The target is an HPt domain-containing protein from Yersinia, possibly one domain of the full protein: MSDSSFNARFYASVRDYLGRIEEMITQGDLATAQKTGHKMLGLCQLFGTPEQVALCEELENARDLSHLQQTLSRFYAQIDNTEV

The starting design is a minibinder of 94 residues: SALSDEEERRLRRAIRRLVREERRELRRLLRKAIRAKGARSRRAVRRKVRRAASILLDFLLHQAGVEDVSPRARRAKRRRIVRAGFAALGLPPD

Modelled complex:
Amino acid sequence: MSDSSFNARFYASVRDYLGRIEEMITQGDLATAQKTGHKMLGLCQLFGTPEQVALCEELENARDLSHLQQTLSRFYAQIDNTEV
Amino acid sequence: SALSDEEERRLRRAIRRLVREERRELRRLLRKAIRAKGARSRRAVRRKVRRAASILLDFLLHQAGVEDVSPRARRAKRRRIVRAGFAALGLPPD
Repeated sequence: MSDSSFNARFYASVRDYLGRIEEMITQGDLATAQKTGHKMLGLCQLFGTPEQVALCEELENARDLSHLQQTLSRFYAQIDNTEV
Repeated sequence: SALSDEEERRLRRAIRRLVREERRELRRLLRKAIRAKGARSRRAVRRKVRRAASILLDFLLHQAGVEDVSPRARRAKRRRIVRAGFAALGLPPD
């Protein structure tokens, strides 16, 4: 299922989006980070796992920058343990 | 706004790759999307294919380093992916 060039490109895109969210946290930009989470949600619904979808929903609905950071850390850990 | 010539070339190449070189994977993704929601009618299948095509276009834009396209350009490029999607599924064109 995840043995195509799509799989590597998908995870590269996810890591790029997560890096952008790190920058948005540094800038204090909660709203743009939430919108980025919404864009990632579509991607993960098509290419990702249910756990990755749930993490995108948490990013999209994050209440503050602290919640964003905590979700981001969990997302990195999830993809590090899942990407094969 | 408007794509630079370089961005247009990268995006065009990415769409061509999807349509011509990754048809089997495109078929797998679309079948998964259709089954997940139990699409039973031709109209429901078309909606799922169009939604998946929008997501795929956003993915290709991201891969090409392009953040925005005009609504006209977006509709045109999505239509190409939808057409390829129907072909990959063995369905008649819309």

The site lies on the target's helices. Phe6, Phe10, Leu43, Leu46 and Phe47 offer a hydrophobic surface, with Gly42 and Gln45 alongside, while Arg9, Ser13, Asp16, Tyr17 and Arg20 form a more polar stretch. The binder meets it mainly with its first two helices. Every structure here is computed, and every verdict on binding comes from assessing those predicted interfaces, with nothing measured. Each new design is made from the best so far, called the current lead, and compared with it.

## Design 1: L56Q and E67M

The binder's Leu56, in helix 2, rests against the target's Leu46 and Phe47, and its loop residue Glu67 forms a salt bridge with target Arg20. Would you expect L56Q with E67M to help the binder engage?

Result: No, the pair is predicted to hinder engagement severely, and no reliable complex emerges. Glutamine brings a polar amide to a greasy surface, and methionine cannot form a salt bridge. Either could be responsible.

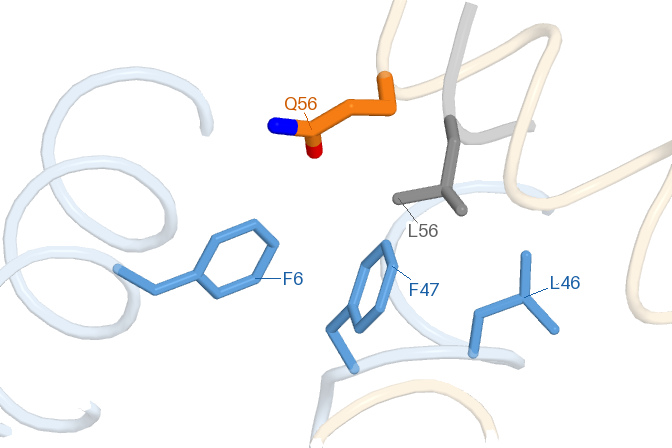
L56Q near target Phe6, Leu46 and Phe47, with the old side chain gray, the new one orange and target residues blue. In every panel, a dashed line is a polar contact in that particular model; the text counts only contacts that most of the models share.

## Design 2: I55G and H62Y

In binder helix 2, Ile55 covers target Gly42, Leu43 and Leu46. His62 lies against target Ser13, Asp16 and Tyr17, and hydrogen-bonds to Ser13, Asp16 and Arg20. Is the I55G, H62Y variant predicted to bind less well than the current lead?

Result: Yes, far less well, and its placement is uncertain. Glycine removes a hydrophobic side chain and tends to weaken helices, while tyrosine may not fit histidine's polar partners. Their effects cannot be separated here.

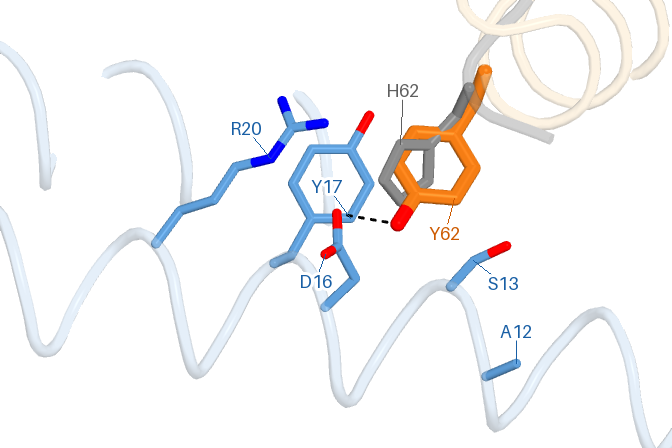
H62Y beside target Ala12, Ser13, Asp16, Tyr17 and Arg20.

## Design 3: L18E and A52M

The binder's Leu18, in helix 1, leans on target Phe6, and Ala52, in helix 2, only grazes target Leu46. Would you expect L18E with A52M to loosen the binder's hold?

Result: Yes, the predicted hold loosens greatly, leaving no trustworthy arrangement to inspect. A carboxylate is a poor partner for the face of an aromatic ring, and methionine may crowd a space that suits alanine, though both explanations are inferences.

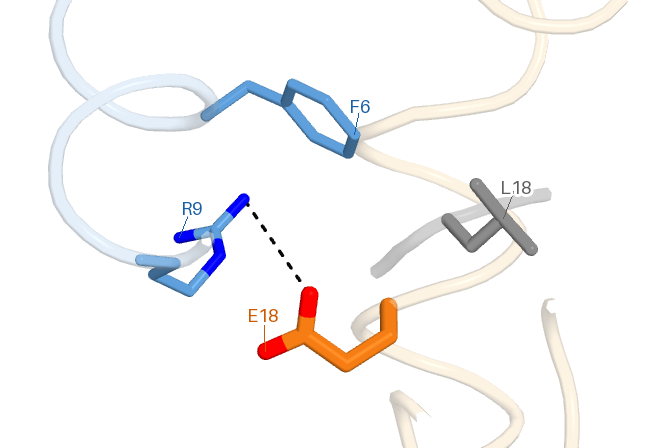
L18E with target Phe6 and Arg9.

## Design 4: I55L

The binder's Ile55 sits over target Gly42, Leu43 and Leu46, and leucine is the same size but branches differently. Would you expect I55L to help engagement?

Result: No, predicted engagement seems unaffected, and the current lead stays. Leu55 retains only the contact with Gly42, and the binder's Leu56 loses touch with target Phe47. The thinner contacts do not explain the even outcome, but the position appears to tolerate another aliphatic shape.

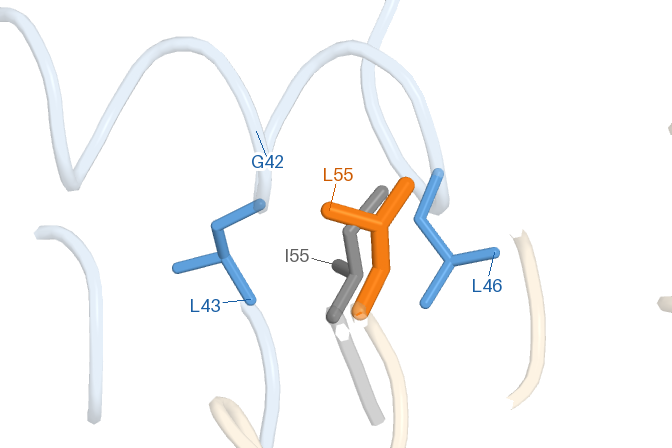
I55L against target Gly42, Leu43 and Leu46.

## Design 5: Q63E

The binder's Gln63, in helix 2, lies along target Arg9 and hydrogen-bonds to its backbone and to target Ser13. Is the Q63E variant predicted to bind less well than the current lead?

Result: No, it is predicted to bind better, and Q63E is carried forward. Glu63 still lies along Arg9 but trades the hydrogen bonds for a salt bridge with it. Glutamate has nearly the same shape as glutamine, so the likely gain comes from placing a negative charge beside the arginine.

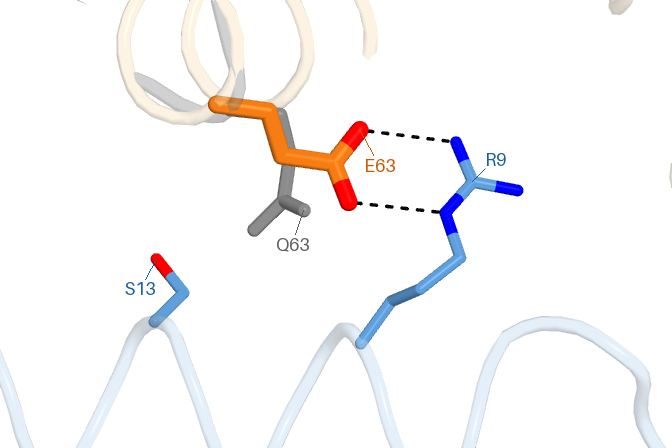
Q63E next to target Arg9 and Ser13.

## Design 6: L18Y and L26A

In binder helix 1, Leu18 rests on target Phe6, while Leu26 just brushes the same ring. Would you expect L18Y with L26A to loosen the hold?

Result: Yes, the modelled hold is far weaker, with no dependable binding position. Tyrosine may be too bulky here, or trimming Leu26 may remove support within the binder. Leu18 has now been replaced by both a charged and an aromatic residue, but never alone.

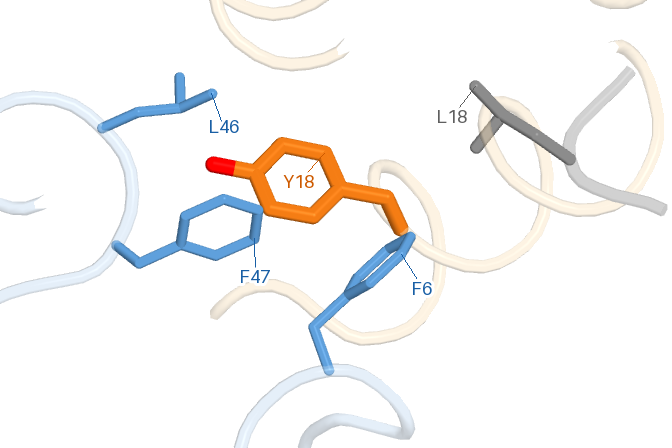
L18Y laid onto the earlier design's pose, with target Phe6, Leu46 and Phe47.

## Design 7: L26K and L29I

The binder's Leu26 makes only glancing contact with target Phe6, and Leu29, a turn further along helix 1, nestles against target Leu46 and Phe47. Would you expect L26K with L29I to help engagement?

Result: No, they are expected to hinder it greatly, and the binder cannot be placed with confidence. Lysine puts a charge near hydrophobic groups, and isoleucine, branching close to the backbone, may fit the helix less comfortably. Neither is tested separately.

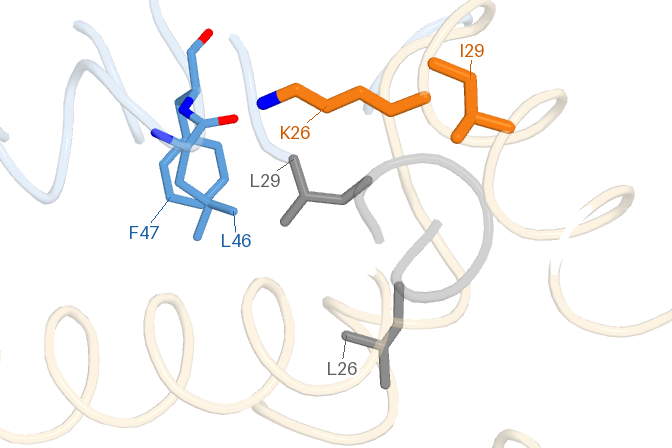
L29I and L26K laid onto the earlier design's pose, near target Leu46 and Phe47.

## Design 8: K48F and R80K

Neither Lys48, in binder helix 2, nor Arg80, in helix 3, touches the target consistently. Is the K48F, R80K variant predicted to bind less well than the current lead?

Result: Yes, much less well in the prediction, which yields no convincing complex. Interface contacts do not explain this, although an effect on the binder's own fold is possible.

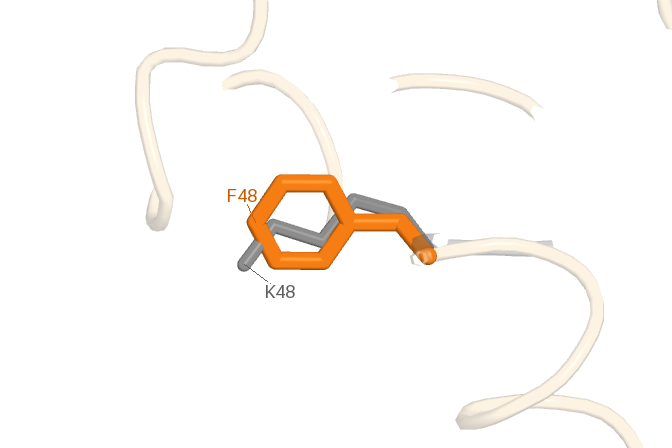
K48F, with no target residue close enough to be drawn.

## Design 9: A52L and L56V

In binder helix 2, Ala52 skims target Leu46, and Leu56 presses against Leu46 and Phe47. Would you expect A52L with L56V to loosen the hold?

Result: Yes, the predicted hold loosens sharply. Leu52 and Val56 each only graze Leu46, and the binder's Arg51 loses its hydrogen bond to target Gln45. Valine seems too short to reach the hydrophobic patch, and the extra bulk at 52 adds no useful contact, though the blame cannot be divided.

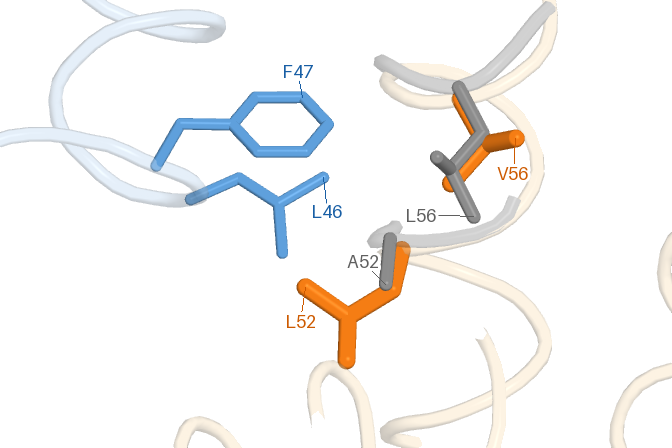
L56V and A52L facing target Leu46 and Phe47.

## Design 10: E25T and H62Y

The binder's Glu25, in helix 1, lies against target Phe6. His62 hydrogen-bonds to target Ser13, Asp16 and Arg20 and also touches Tyr17. Would you expect E25T with H62Y to help engagement?

Result: No, predicted engagement is far poorer. Thr25 keeps Phe6 and hydrogen-bonds to target Asp3, and binder Lys32 gains a hydrogen bond to the backbone of target Leu46, but binder Leu18 slips off Phe6. Tyr62 touches Ser13 and hydrogen-bonds to Asp16, without reaching Tyr17 or Arg20. Both designs containing H62Y fare badly, suggesting that histidine suits this spot better, although each includes another substitution.

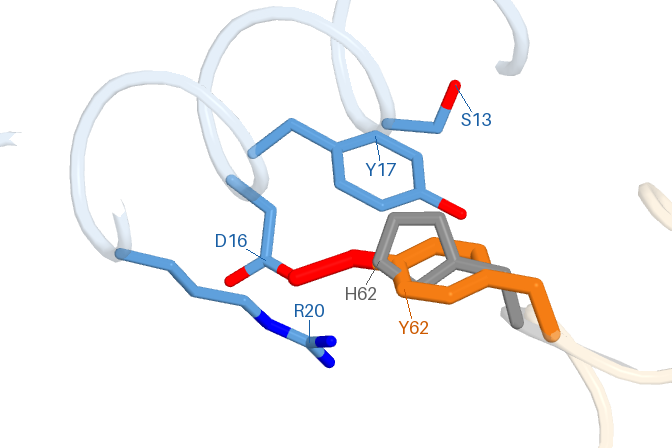
H62Y among target Ser13, Asp16, Tyr17 and Arg20.

## Design 11: A39L

Ala39 sits in a binder loop, with no lasting target contact. Is the A39L variant predicted to bind less well than the current lead?

Result: No, it is predicted to bind about as well, and the current lead stays. Leu39 also remains clear of the target, which probably explains the tolerance. The binder's His62 loses its hydrogen bond to target Arg20 at no evident cost.

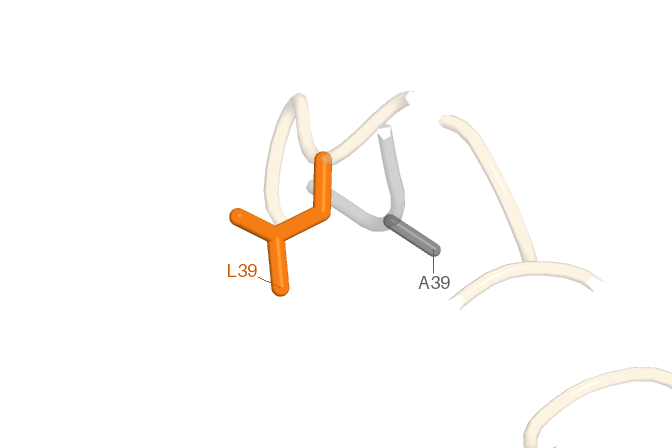
A39L, with no target residue near enough to show.

## Design 12: L3M and A33N

The binder's Leu3, in the opening loop, makes no regular contact with the target, and Ala33, in helix 1, lightly touches target Leu46. Would you expect L3M with A33N to loosen the hold?

Result: No, the predicted hold tightens, and both substitutions join the current lead. Met3 stays off the interface, while Asn33 settles against Leu46. Asparagine's longer reach is the plausible cause, but this design alone cannot establish that.

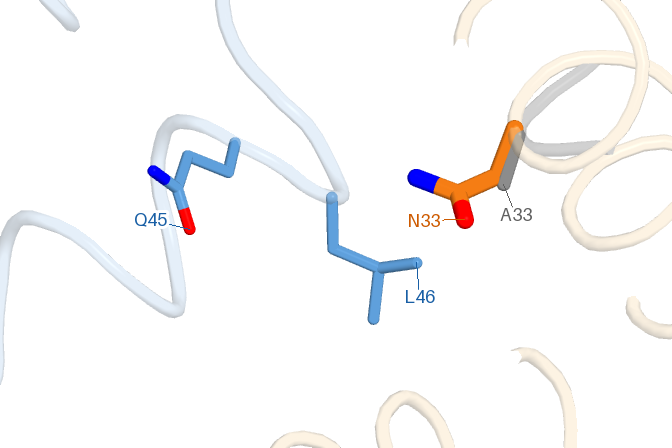
A33N beside target Gln45 and Leu46.

## Design 13: E25N and L60H

The binder's Glu25 touches target Phe6 and sits near the like charge of target Asp3. Leu60, in helix 2, brushes target Arg9. Would you expect E25N with L60H to help engagement?

Result: No, predicted engagement suffers heavily, and the binding arrangement is unreliable. Any relief of charge repulsion is apparently outweighed. Asparagine is shorter and less suited to helices than glutamate, and histidine may disturb packing around position 60.

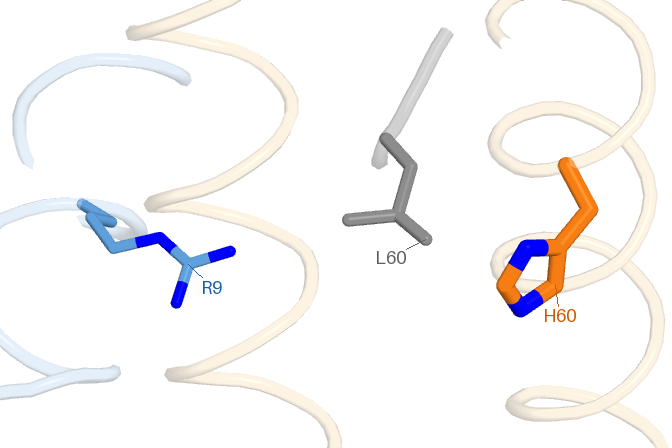
L60H laid onto the earlier design's pose, near target Arg9.

## Design 14: S41T

Ser41 lies in a binder loop and has no persistent target contact. Is the S41T variant predicted to bind less well than the current lead?

Result: Yes, far less well by prediction, with no credible placement on the target. The contacts offer no explanation. The added methyl group might disturb the turn leading into helix 2, but that is conjecture.

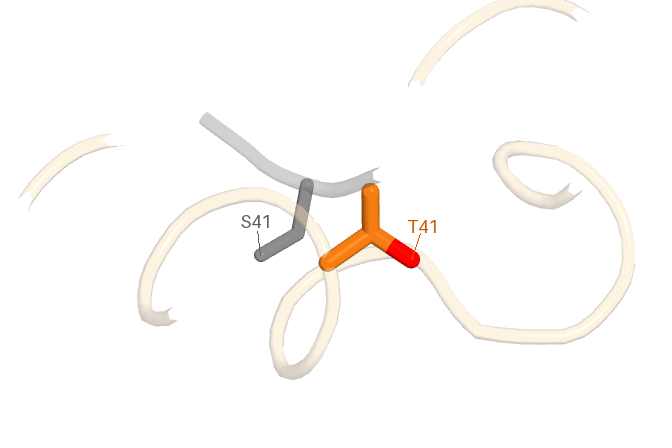
S41T, with no target residue within drawing range.

## Design 15: A39L and V66I

Ala39 and Val66 are both in binder loops, and neither maintains contact with the target. Would you expect A39L with V66I to loosen the hold?

Result: No, the computed hold tightens, and both are carried forward. Neither new side chain engages the target, so contacts do not account for the gain. A39L alone made little difference in an earlier lead, which hints at V66I or the combination.

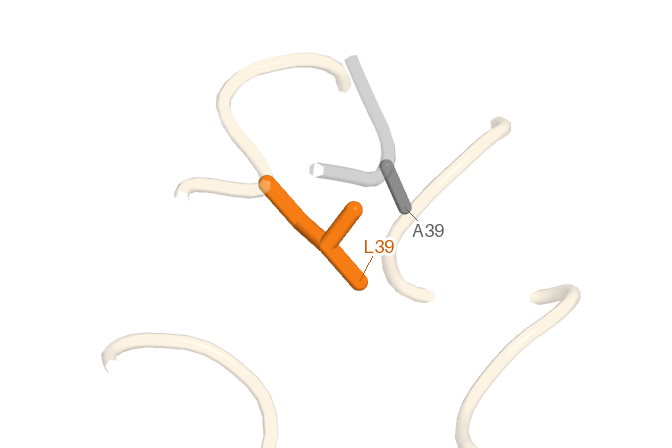
A39L, with no target residue close enough to appear.

## Design 16: N33A

In the current lead, the binder's Asn33 rests against target Leu46 and also hydrogen-bonds to its backbone. Would you expect N33A to help engagement?

Result: No, it is predicted to hinder engagement, and Asn33 stays. Ala33 only skims Leu46 and has no side-chain group for the hydrogen bond. This reversal isolates position 33 and supports a real contribution from asparagine in the models.

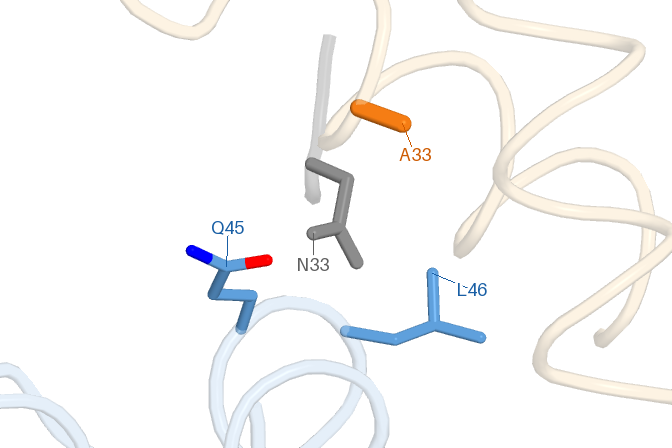
N33A next to target Gln45 and Leu46.

## The final design and what the target wants

The best overall is design 15, which carries L3M, A33N, A39L, Q63E and V66I. Its modelled interface is confident, and it is predicted to bind far better than the starting design.

Its sequence is: SAMSDEEERRLRRAIRRLVREERRELRRLLRKNIRAKGLRSRRAVRRKVRRAASILLDFLLHEAGIEDVSPRARRAKRRRIVRAGFAALGLPPD

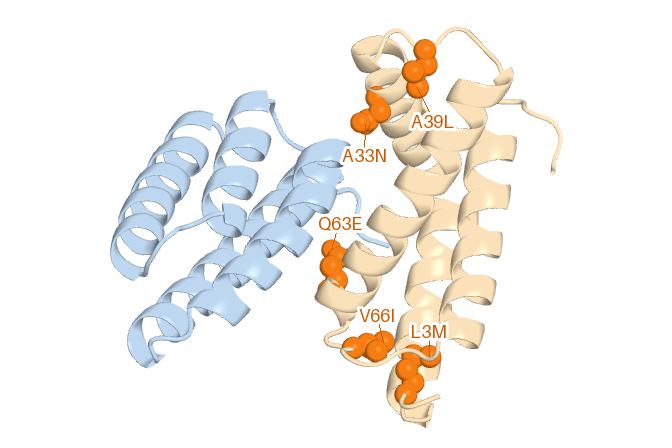
The final complex, with the target pale blue, the binder pale orange and the side chains that differ from the start as orange spheres.

The predictions favor hydrophobic cover for the target's Phe6, Leu46 and Phe47, supplied by binder Leu18, Leu29 and Leu56. Isoleucine or leucine serves at binder position 55, over target Gly42. The binder's Phe59, never varied, spans target Arg9, Phe10, Ser13, Leu43 and Phe47.

Around that core, they favor matched polar groups. Glutamate at binder position 63 joins Glu22 in pairing with target Arg9, and asparagine at 33 reaches the backbone of target Leu46. These two substitutions have the most direct support. Histidine at 62 appears well suited to target Ser13, Asp16, Tyr17 and Arg20.

The predictions argue against shortening the binder's hydrophobic contacts or making them polar, enlarging Ala52, and replacing Glu25, Leu26 or His62, though all that evidence comes from paired substitutions. They also favor keeping Ser41, since even a small change away from the interface can carry a large predicted cost.